# A nanobody against an XRE family regulator from Alicyclobacillus sacchari

The nanobody covered a mostly helical surface of its target, a DNA-binding XRE family transcriptional regulator from Alicyclobacillus sacchari. The patch centred on a helix near the N-terminus, rich in arginine and lysine with hydrophobic side chains among them, and extended to the following loop and to residues nearer the C-terminus.

Target sequence: MSDVFGRKLRAFRKLKNLTQIELAEKLAVSVAIVGSLERGTRVPTPQLVGEISRILQVSEDELFGRSASDVVGNDDTQARRNVR

Starting nanobody: QVQLVESGGGLVQAGGSLRLSCTASGRTSSIDIMAWFRQAPGKERDRVSAILLKYGYTWYHDSVKGRFTISRDNAKNTVYLQMNSLKPEDTAVYYCAALRSGYIADDDGYDYWGQGTQVTVSS

Structure prediction before any mutation:
Amino acid sequence: MSDVFGRKLRAFRKLKNLTQIELAEKLAVSVAIVGSLERGTRVPTPQLVGEISRILQVSEDELFGRSASDVVGNDDTQARRNVR
Amino acid sequence: QVQLVESGGGLVQAGGSLRLSCTASGRTSSIDIMAWFRQAPGKERDRVSAILLKYGYTWYHDSVKGRFTISRDNAKNTVYLQMNSLKPEDTAVYYCAALRSGYIADDDGYDYWGQGTQVTVSS
């Protein structure tokens, strides 16, 4: 579970120019929870996934690597954009 | 083991445009994000824009939204910053930075940095 979610969380958090502390503050959780989510040692609740999706402006499918952009191979399309 | 080289800086009049380039070499397959930072004299270094290389998602600082566009050419391992409607306030040294994939203990920084390129916008 999910190494993909944790990697995606870290990548989108860094894209949005947020530290782990800043994301934790926006989620009203401890920084330890954000760290464990990014490392893949904690399974997020559905409520937390929804809050992460809203704050980072990224769909849940993107966070779990279930979008078309995540197909394995060299298809590097520019079809997806974050909502700002 | 990644090297970043910026180019395209220079002197331009207010209202003008420049395109910066950053080419990555070395072990580039592990790079998740490439970003542009800038630092004016006596000021802190601030992030201007960033792109997730695999997915193409972008981010812009509010001060440059609508004027600057980040883009990528993955075949050349290059990102670009198209800077339009330049203002004297955009004068700075612009740095390219790259973030590796995976978790690192000091997770708030960027792993690789270029030498910087000067952008000067005259009034």
């Amino acid at each position: 579970m999910s190494d993909v979610f944790g990697r995606k969380l870290r990548a989108f958090r860094k894209l949005k120019n947020l530290t782990q502390i800043e994301l934790a503050e926006k989620l009203a959780v401890s920084v330890a929870i954000v760290g464990s989510l990014e490392r893949g040692t904690r399974v997020p609740t559905p409520q937390l996934v929804g809050e992460i999706s809203r704050i980072l402006q990224v769909s849940e499918d993107e966070l779990f690597g279930r979008s078309a952009s995540d197909v394995v191979g060299n298809d590097d399309t520019q079809a997806r954009r974050n909502v700002r | 083991q990644v090297q970043l080289v910026e180019s395209g800086g220079g002197l331009v009049q207010a209202g003008g445009s420049l395109r910066l380039s950053c080419t990555a070499s070395g072990r580039t397959s592990s790079i998740d994000i490439m970003a542009w930072f800038r630092q004016a004299p006596g000021k802190e270094r601030d992030r201007v824009s960033a792109i997730l290389l695999k997915y193409g998602y972008t981010w812009y600082h509010d001060s440059v939204k609508g004027r600057f566009t980040i883009s990528r050419d993955n075949a050349k391992n290059t990102v670009y910053l198209q800077m339009n409607s330049l203002k004297p306030e955009d004068t700075a040294v612009y740095y390219c930075a790259a973030l590796r994939s995976g978790y690192i203990a000091d997770d708030d920084g960027y792993d690789y940095w270029g030498q910087g390129t000067q952008v000067t916008v005259s009034s």

Every structure here, and every verdict on whether an edit helped, hurt or preserved binding, was computed rather than measured. Residues are numbered sequentially along each chain, not by an antibody scheme. Each candidate was made from, and compared with, the best design so far, called the baseline.

## 1. I33F

Under I33F, in CDR1, interaction with the target was predicted to be disfavoured. The isoleucine had rested against target K14 and L15, whereas the phenylalanine variant could not be placed on the target with confidence. A rigid ring may have been too bulky here, though without a reliable pose that remained a guess. I33 stayed.

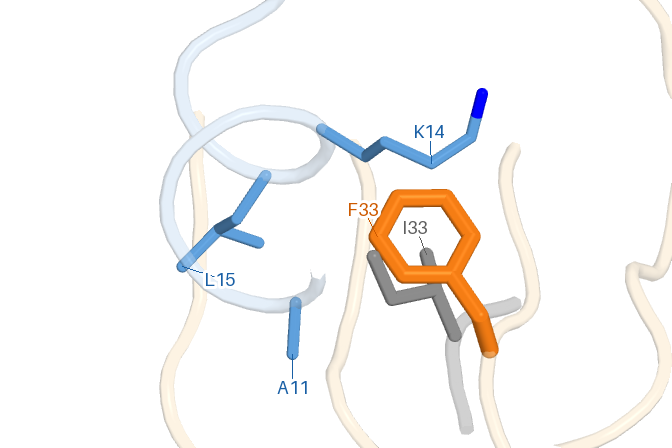
I33F beside target A11, K14 and L15, with the old side chain in gray, the new one in orange and target residues in blue. These views use one predicted model apiece and draw its polar contacts as dashes; the text goes by what most predictions agree on, which may be fewer bonds.

## 2. K54W

The K54W variant, in CDR2, was predicted to bind far more avidly than the baseline. The lysine had only grazed target S69, but the tryptophan lay across target K8, A11 and F12. An indole suits such a patch, since it can cover a methyl group, an aromatic ring and the aliphatic stem of a lysine at once. The edit also removed a positive charge facing a basic helix.

Nearby, binder I33 reached target A11, and binder Y55 traded target K8 for F12 and E62. In CDR3, G102 lost its backbone hydrogen bond to target R10, and D108 left target T19. K54W entered the baseline.

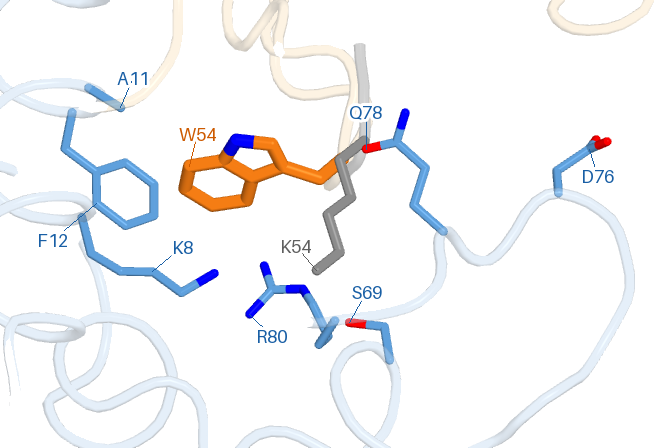
K54W with target residues including K8, A11, F12 and S69.

## 3. L99Y

When L99Y was introduced in CDR3, the modelled complex was tighter. In the baseline the leucine touched only target K14, while the tyrosine packed against both R10 and K14, and binder D108 regained target T19. The longer side chain may have helped by spanning these basic residues, which lie a helical turn apart. L99Y was carried forward.

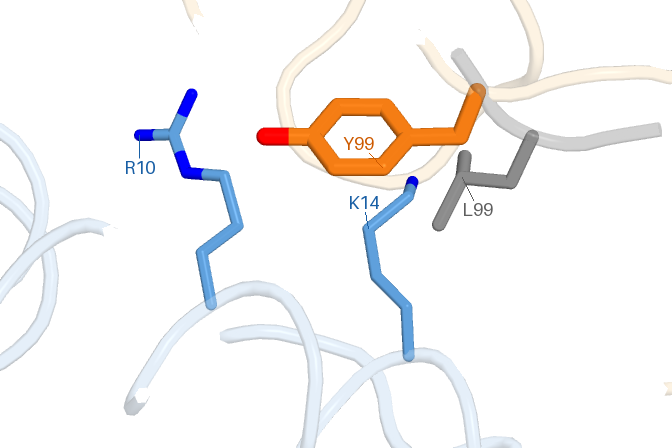
L99Y with target R10 and K14.

## 4. D32K

Variant D32K, in CDR1, behaved in the calculation as a severely compromised binder. The baseline's aspartate formed a salt bridge with target R7. With lysine there, the nanobody adopted a different pose, in which K32 lay against target P46. Turning an attraction to the basic helix into a repulsion probably drove the move. D32 was retained.

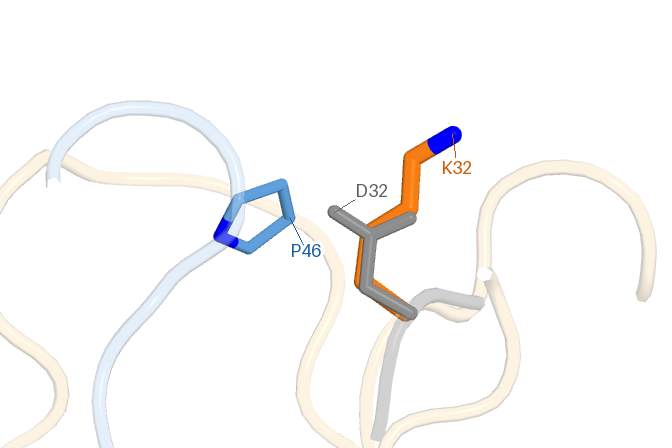
D32K near target P46, with the old binder laid onto the new pose.

## 5. I33L

Under I33L, the predicted interaction was essentially unaffected. Leucine kept the packing against target K14 and L15 but gave up A11, apparently at little cost. Taken with the earlier phenylalanine, this suggested that a medium-sized aliphatic side chain mattered more than its exact branching. The baseline kept I33.

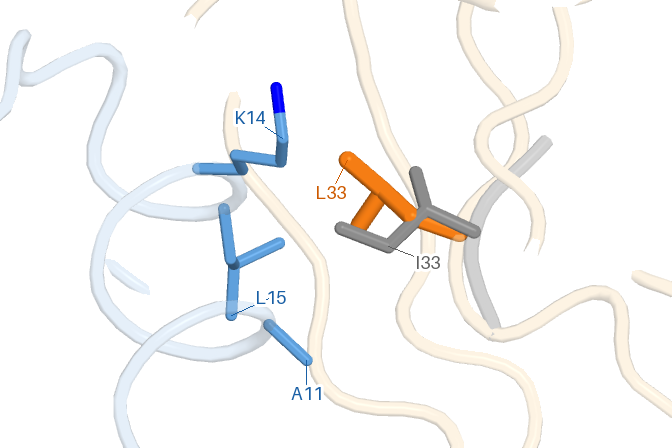
I33L with target A11, K14 and L15.

## 6. A50F

The A50F variant, in CDR2, was expected to bind far less avidly than the baseline. The alanine had just brushed target L15, and the variant yielded no trustworthy pose. Light contact did not necessarily mean spare room: binder I33, R47, L52 and W59 had surrounded L15 from the start, and an added ring may have crowded them. A50 stayed.

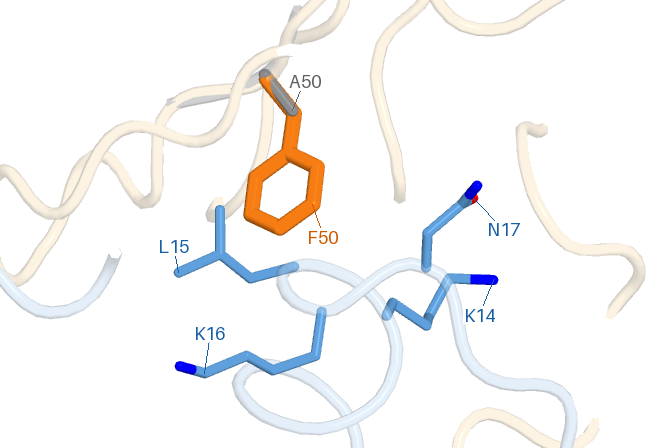
A50F near target K14, L15, K16 and N17, with the variant laid onto the earlier design's pose.

## 7. D32N

With D32N, the complex was predicted to be much weaker. The salt bridge to target R7 disappeared, and the asparagine barely reached target A11. As the pose shifted, binder Y57 left target R81, binder S101 left target R7, and binder D108 lost its hydrogen bond to the backbone of target Q20.

Asparagine is nearly the shape of aspartate but neutral. Since removing the charge and reversing it both did badly, the negative charge itself seemed to matter. D32 was kept.

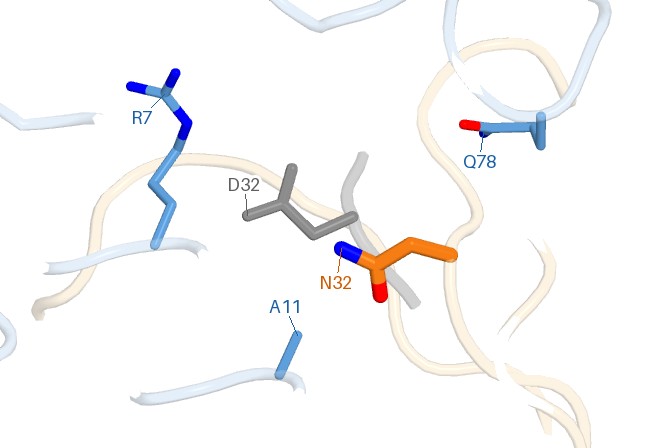
D32N with target R7, A11 and Q78.

## 8. D107P

Variant D107P, in CDR3, was modelled as an improved binder. The aspartate had made a salt bridge with target R10, hydrogen-bonded to R13 through its own backbone, and packed against Q20. Proline gave up the salt bridge, kept the other interactions and added a backbone hydrogen bond to target K14.

Proline has no amide hydrogen, so its carbonyl must have been the acceptor. The ring plausibly held the loop in a shape that presented this carbonyl well, which may have outweighed an ion pair. D107P joined the baseline.

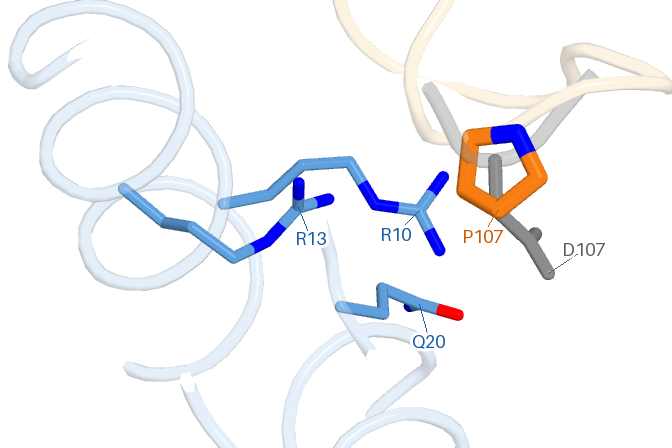
D107P with target R10, R13 and Q20.

## 9. W54K

Under W54K, which restored the original lysine, the computed interaction was disfavoured. Packing on target K8, A11 and F12 gave way to a glancing contact with target D75. Binder Y55 lost target F12 and E62, and the salt bridge from binder D32 to target R7 broke. The tryptophan thus seemed to support its neighbours as well as making its own contacts, and it stayed.

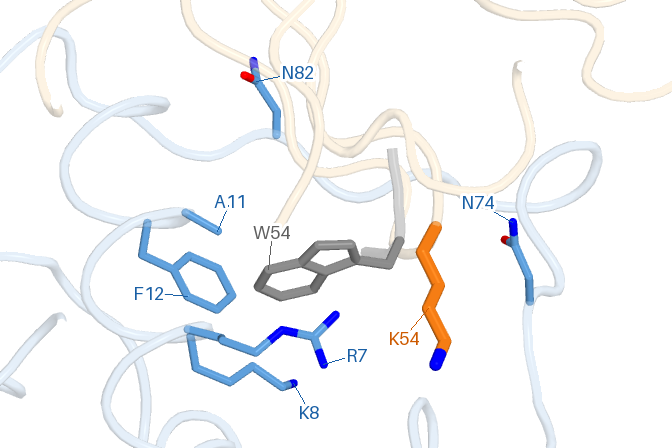
W54K with target residues including R7, K8, A11 and F12.

## 10. W54E

The W54E variant was predicted to bind about as well as the baseline. Glutamate replaced the tryptophan's packing with a salt bridge to target K8. The pose shifted, binder Y55 lost its packing on target S69 and its hydrogen bond to D70, and binder D32 parted from target R7.

Position 54 apparently had two workable options, covering the helix or pairing with its charge, and lysine offered neither. The new ion pair may also have offset the one lost at D32. With no clear gain, W54 remained.

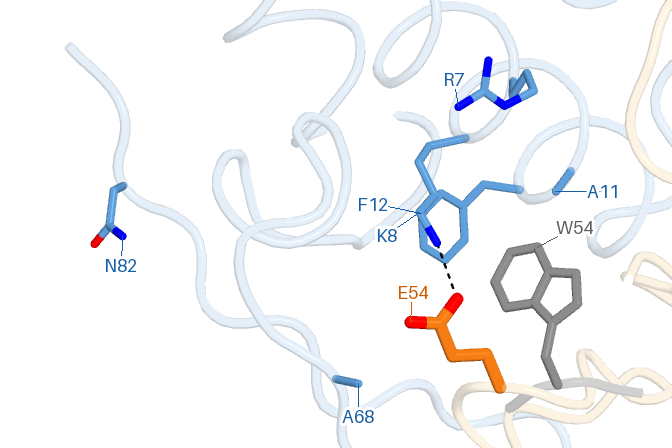
W54E with target residues including R7, K8, A11 and F12.

## 11. S101N

When S101N was introduced in CDR3, the modelled complex was neither clearly tighter nor weaker. Both small polar side chains lay against target R7. Binder Y55 gained a hydrogen bond to the backbone of target E62, without evident benefit. The baseline kept S101.

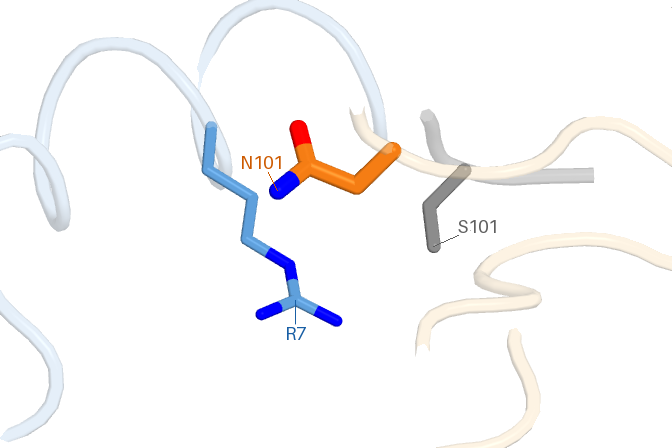
S101N with target R7.

## 12. Y99F

Variant Y99F was predicted to be a badly compromised binder. The tyrosine had packed against target R10 and K14, but with phenylalanine no dependable pose emerged. Only a hydroxyl distinguishes the two, yet it had made no identified hydrogen bond to the target, and leucine had given a pose without one. The contacts did not explain so large a drop, although a ring alone was evidently not enough. Y99 stayed.

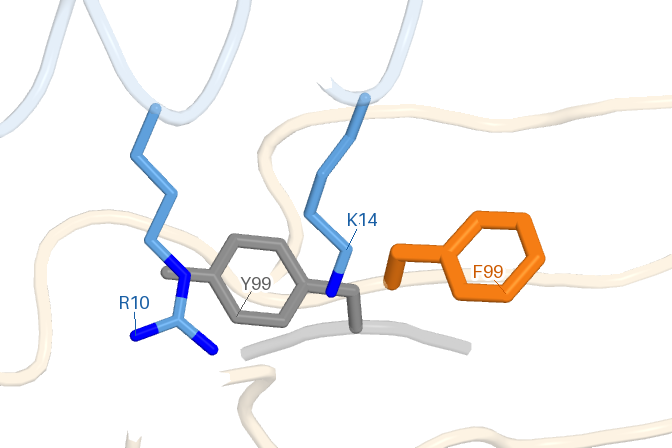
Y99F with target R10 and K14.

## 13. W54K and P107D

Under W54K and P107D together, both returns to starting residues, the predicted interaction was strongly disfavoured. K54 made no lasting contact with the target, and D107 only skimmed target R13 and K14, where the proline's backbone had formed hydrogen bonds. In the shifted pose binder Y55 exchanged target F12 for K8, while binder D32 and I33 lost target R7 and A11, respectively.

The decline was larger than with W54K alone, consistent with the proline making its own contribution. W54 and P107 both remained.

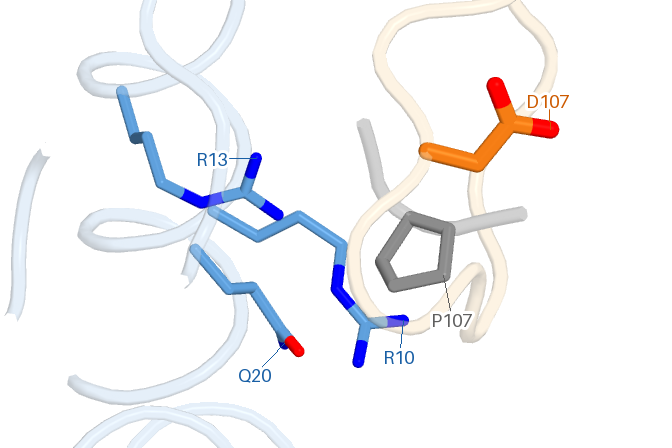
P107D, one edit of the pair, with target R10, R13 and Q20.

## 14. Y55N and R100D

The variant combining Y55N in CDR2 with R100D in CDR3 was expected to bind more avidly than the baseline. The tyrosine had packed against target F12, E62, S69 and D70 and hydrogen-bonded to S67 and D70, whereas the asparagine only brushed F12, E62 and S69. Neither arginine nor aspartate at position 100 held a steady contact with the target.

The contacts therefore did not account for the gain. A more negative nanobody might have suited the basic helix, or the smaller residue at 55 might have eased crowding. Neither edit was tested alone, so neither could take the credit, and both were carried forward.

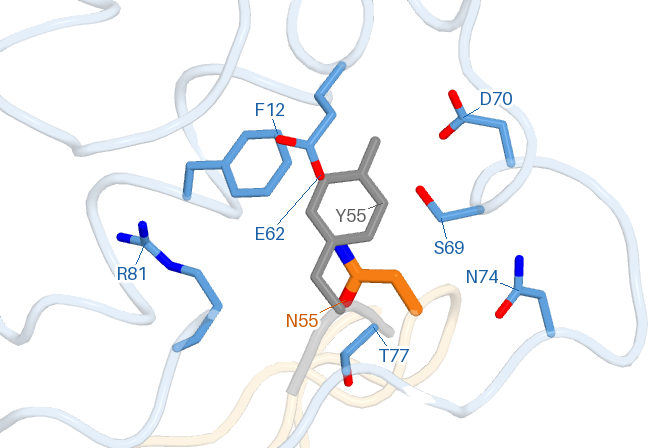
Y55N, one edit of the pair, with target residues including F12, E62, S69 and D70.

## 15. T58I

With T58I, in CDR2, the complex was computed to be about as tight as before. Threonine had lightly touched target L15 and R81, and isoleucine lightly touched only L15. The position seemed too peripheral for extra hydrophobic surface to pay off, and T58 was retained.

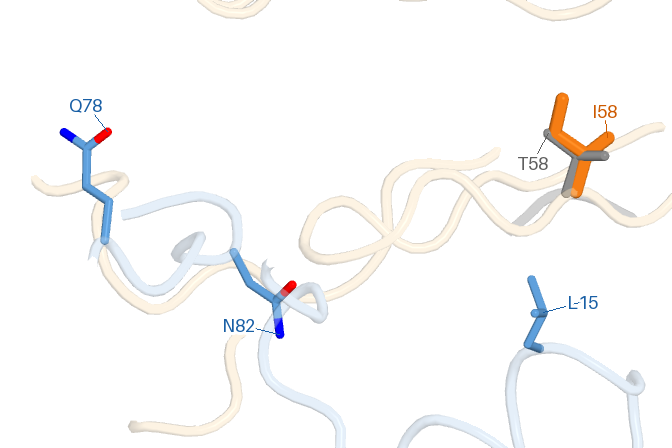
T58I with target L15, Q78 and N82.

## 16. Y99P

Variant Y99P behaved in the model as a compromised binder. Proline kept contact with target K14 but, like the earlier leucine, fell short of R10. Binder I33 lost target A11, and binder R47 lost its hydrogen bond to target N17. In exchange, binder L52 reached target A11, and the backbones of binder S29 and S101 hydrogen-bonded to target R7 and R10, respectively, but these gains apparently did not compensate. Y99 stayed.

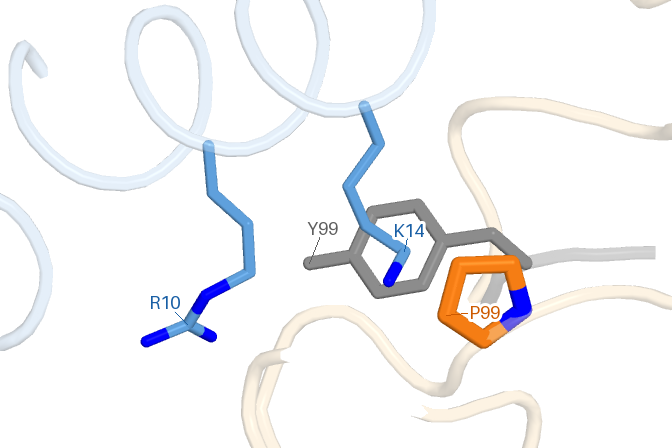
Y99P with target R10 and K14.

## The best design

Candidate 14 was the best overall, carrying K54W, Y55N, L99Y, R100D and D107P. It was predicted to bind far better than the starting nanobody, with a confidently modelled interface.

Final nanobody: QVQLVESGGGLVQAGGSLRLSCTASGRTSSIDIMAWFRQAPGKERDRVSAILLWNGYTWYHDSVKGRFTISRDNAKNTVYLQMNSLKPEDTAVYYCAAYDSGYIADPDGYDYWGQGTQVTVSS

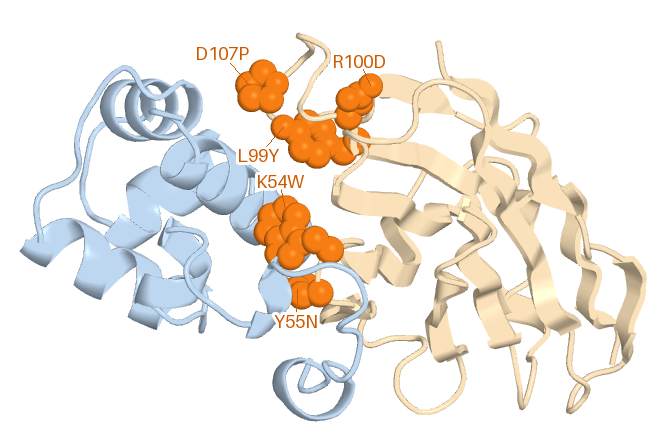
The whole final complex, with the target in pale blue, the binder in pale orange and the side chains that differ from the start as orange spheres.

## What this target wants from a binder

The predictions favoured covering the hydrophobic face of the target's helix from R7 to K16 while answering its positive charges. In the final model, binder W54 lay on target K8, A11 and F12 and hydrogen-bonded to D70, although glutamate did about as well at that position. Position 33 suited isoleucine or leucine against target K14 and L15. Position 32 called for a negative charge opposite target R7, and position 101 accepted serine or asparagine beside that arginine.

In CDR3, the predictions favoured tyrosine specifically at 99, across target R10 and K14, and proline at 107, with its backbone bonded to target R13 and K14. N55 and D100 were supported only as a pair.

Other contributors were never varied, so their preferences remained untested. Binder L52, Y57 and W59 packed around target F12, L15 and K16, with Y57 also hydrogen-bonding to target E62. Framework R47 bonded to target N17 and the backbone of K14 and L15. Binder D108 formed a salt bridge with target R13, and the backbone of binder G109 bonded to target K14.

The predictions argued against lysine at binder positions 32 and 54, a neutral amide at 32, phenylalanine at 33, 50 or 99, proline at 99, and a return to aspartate at 107.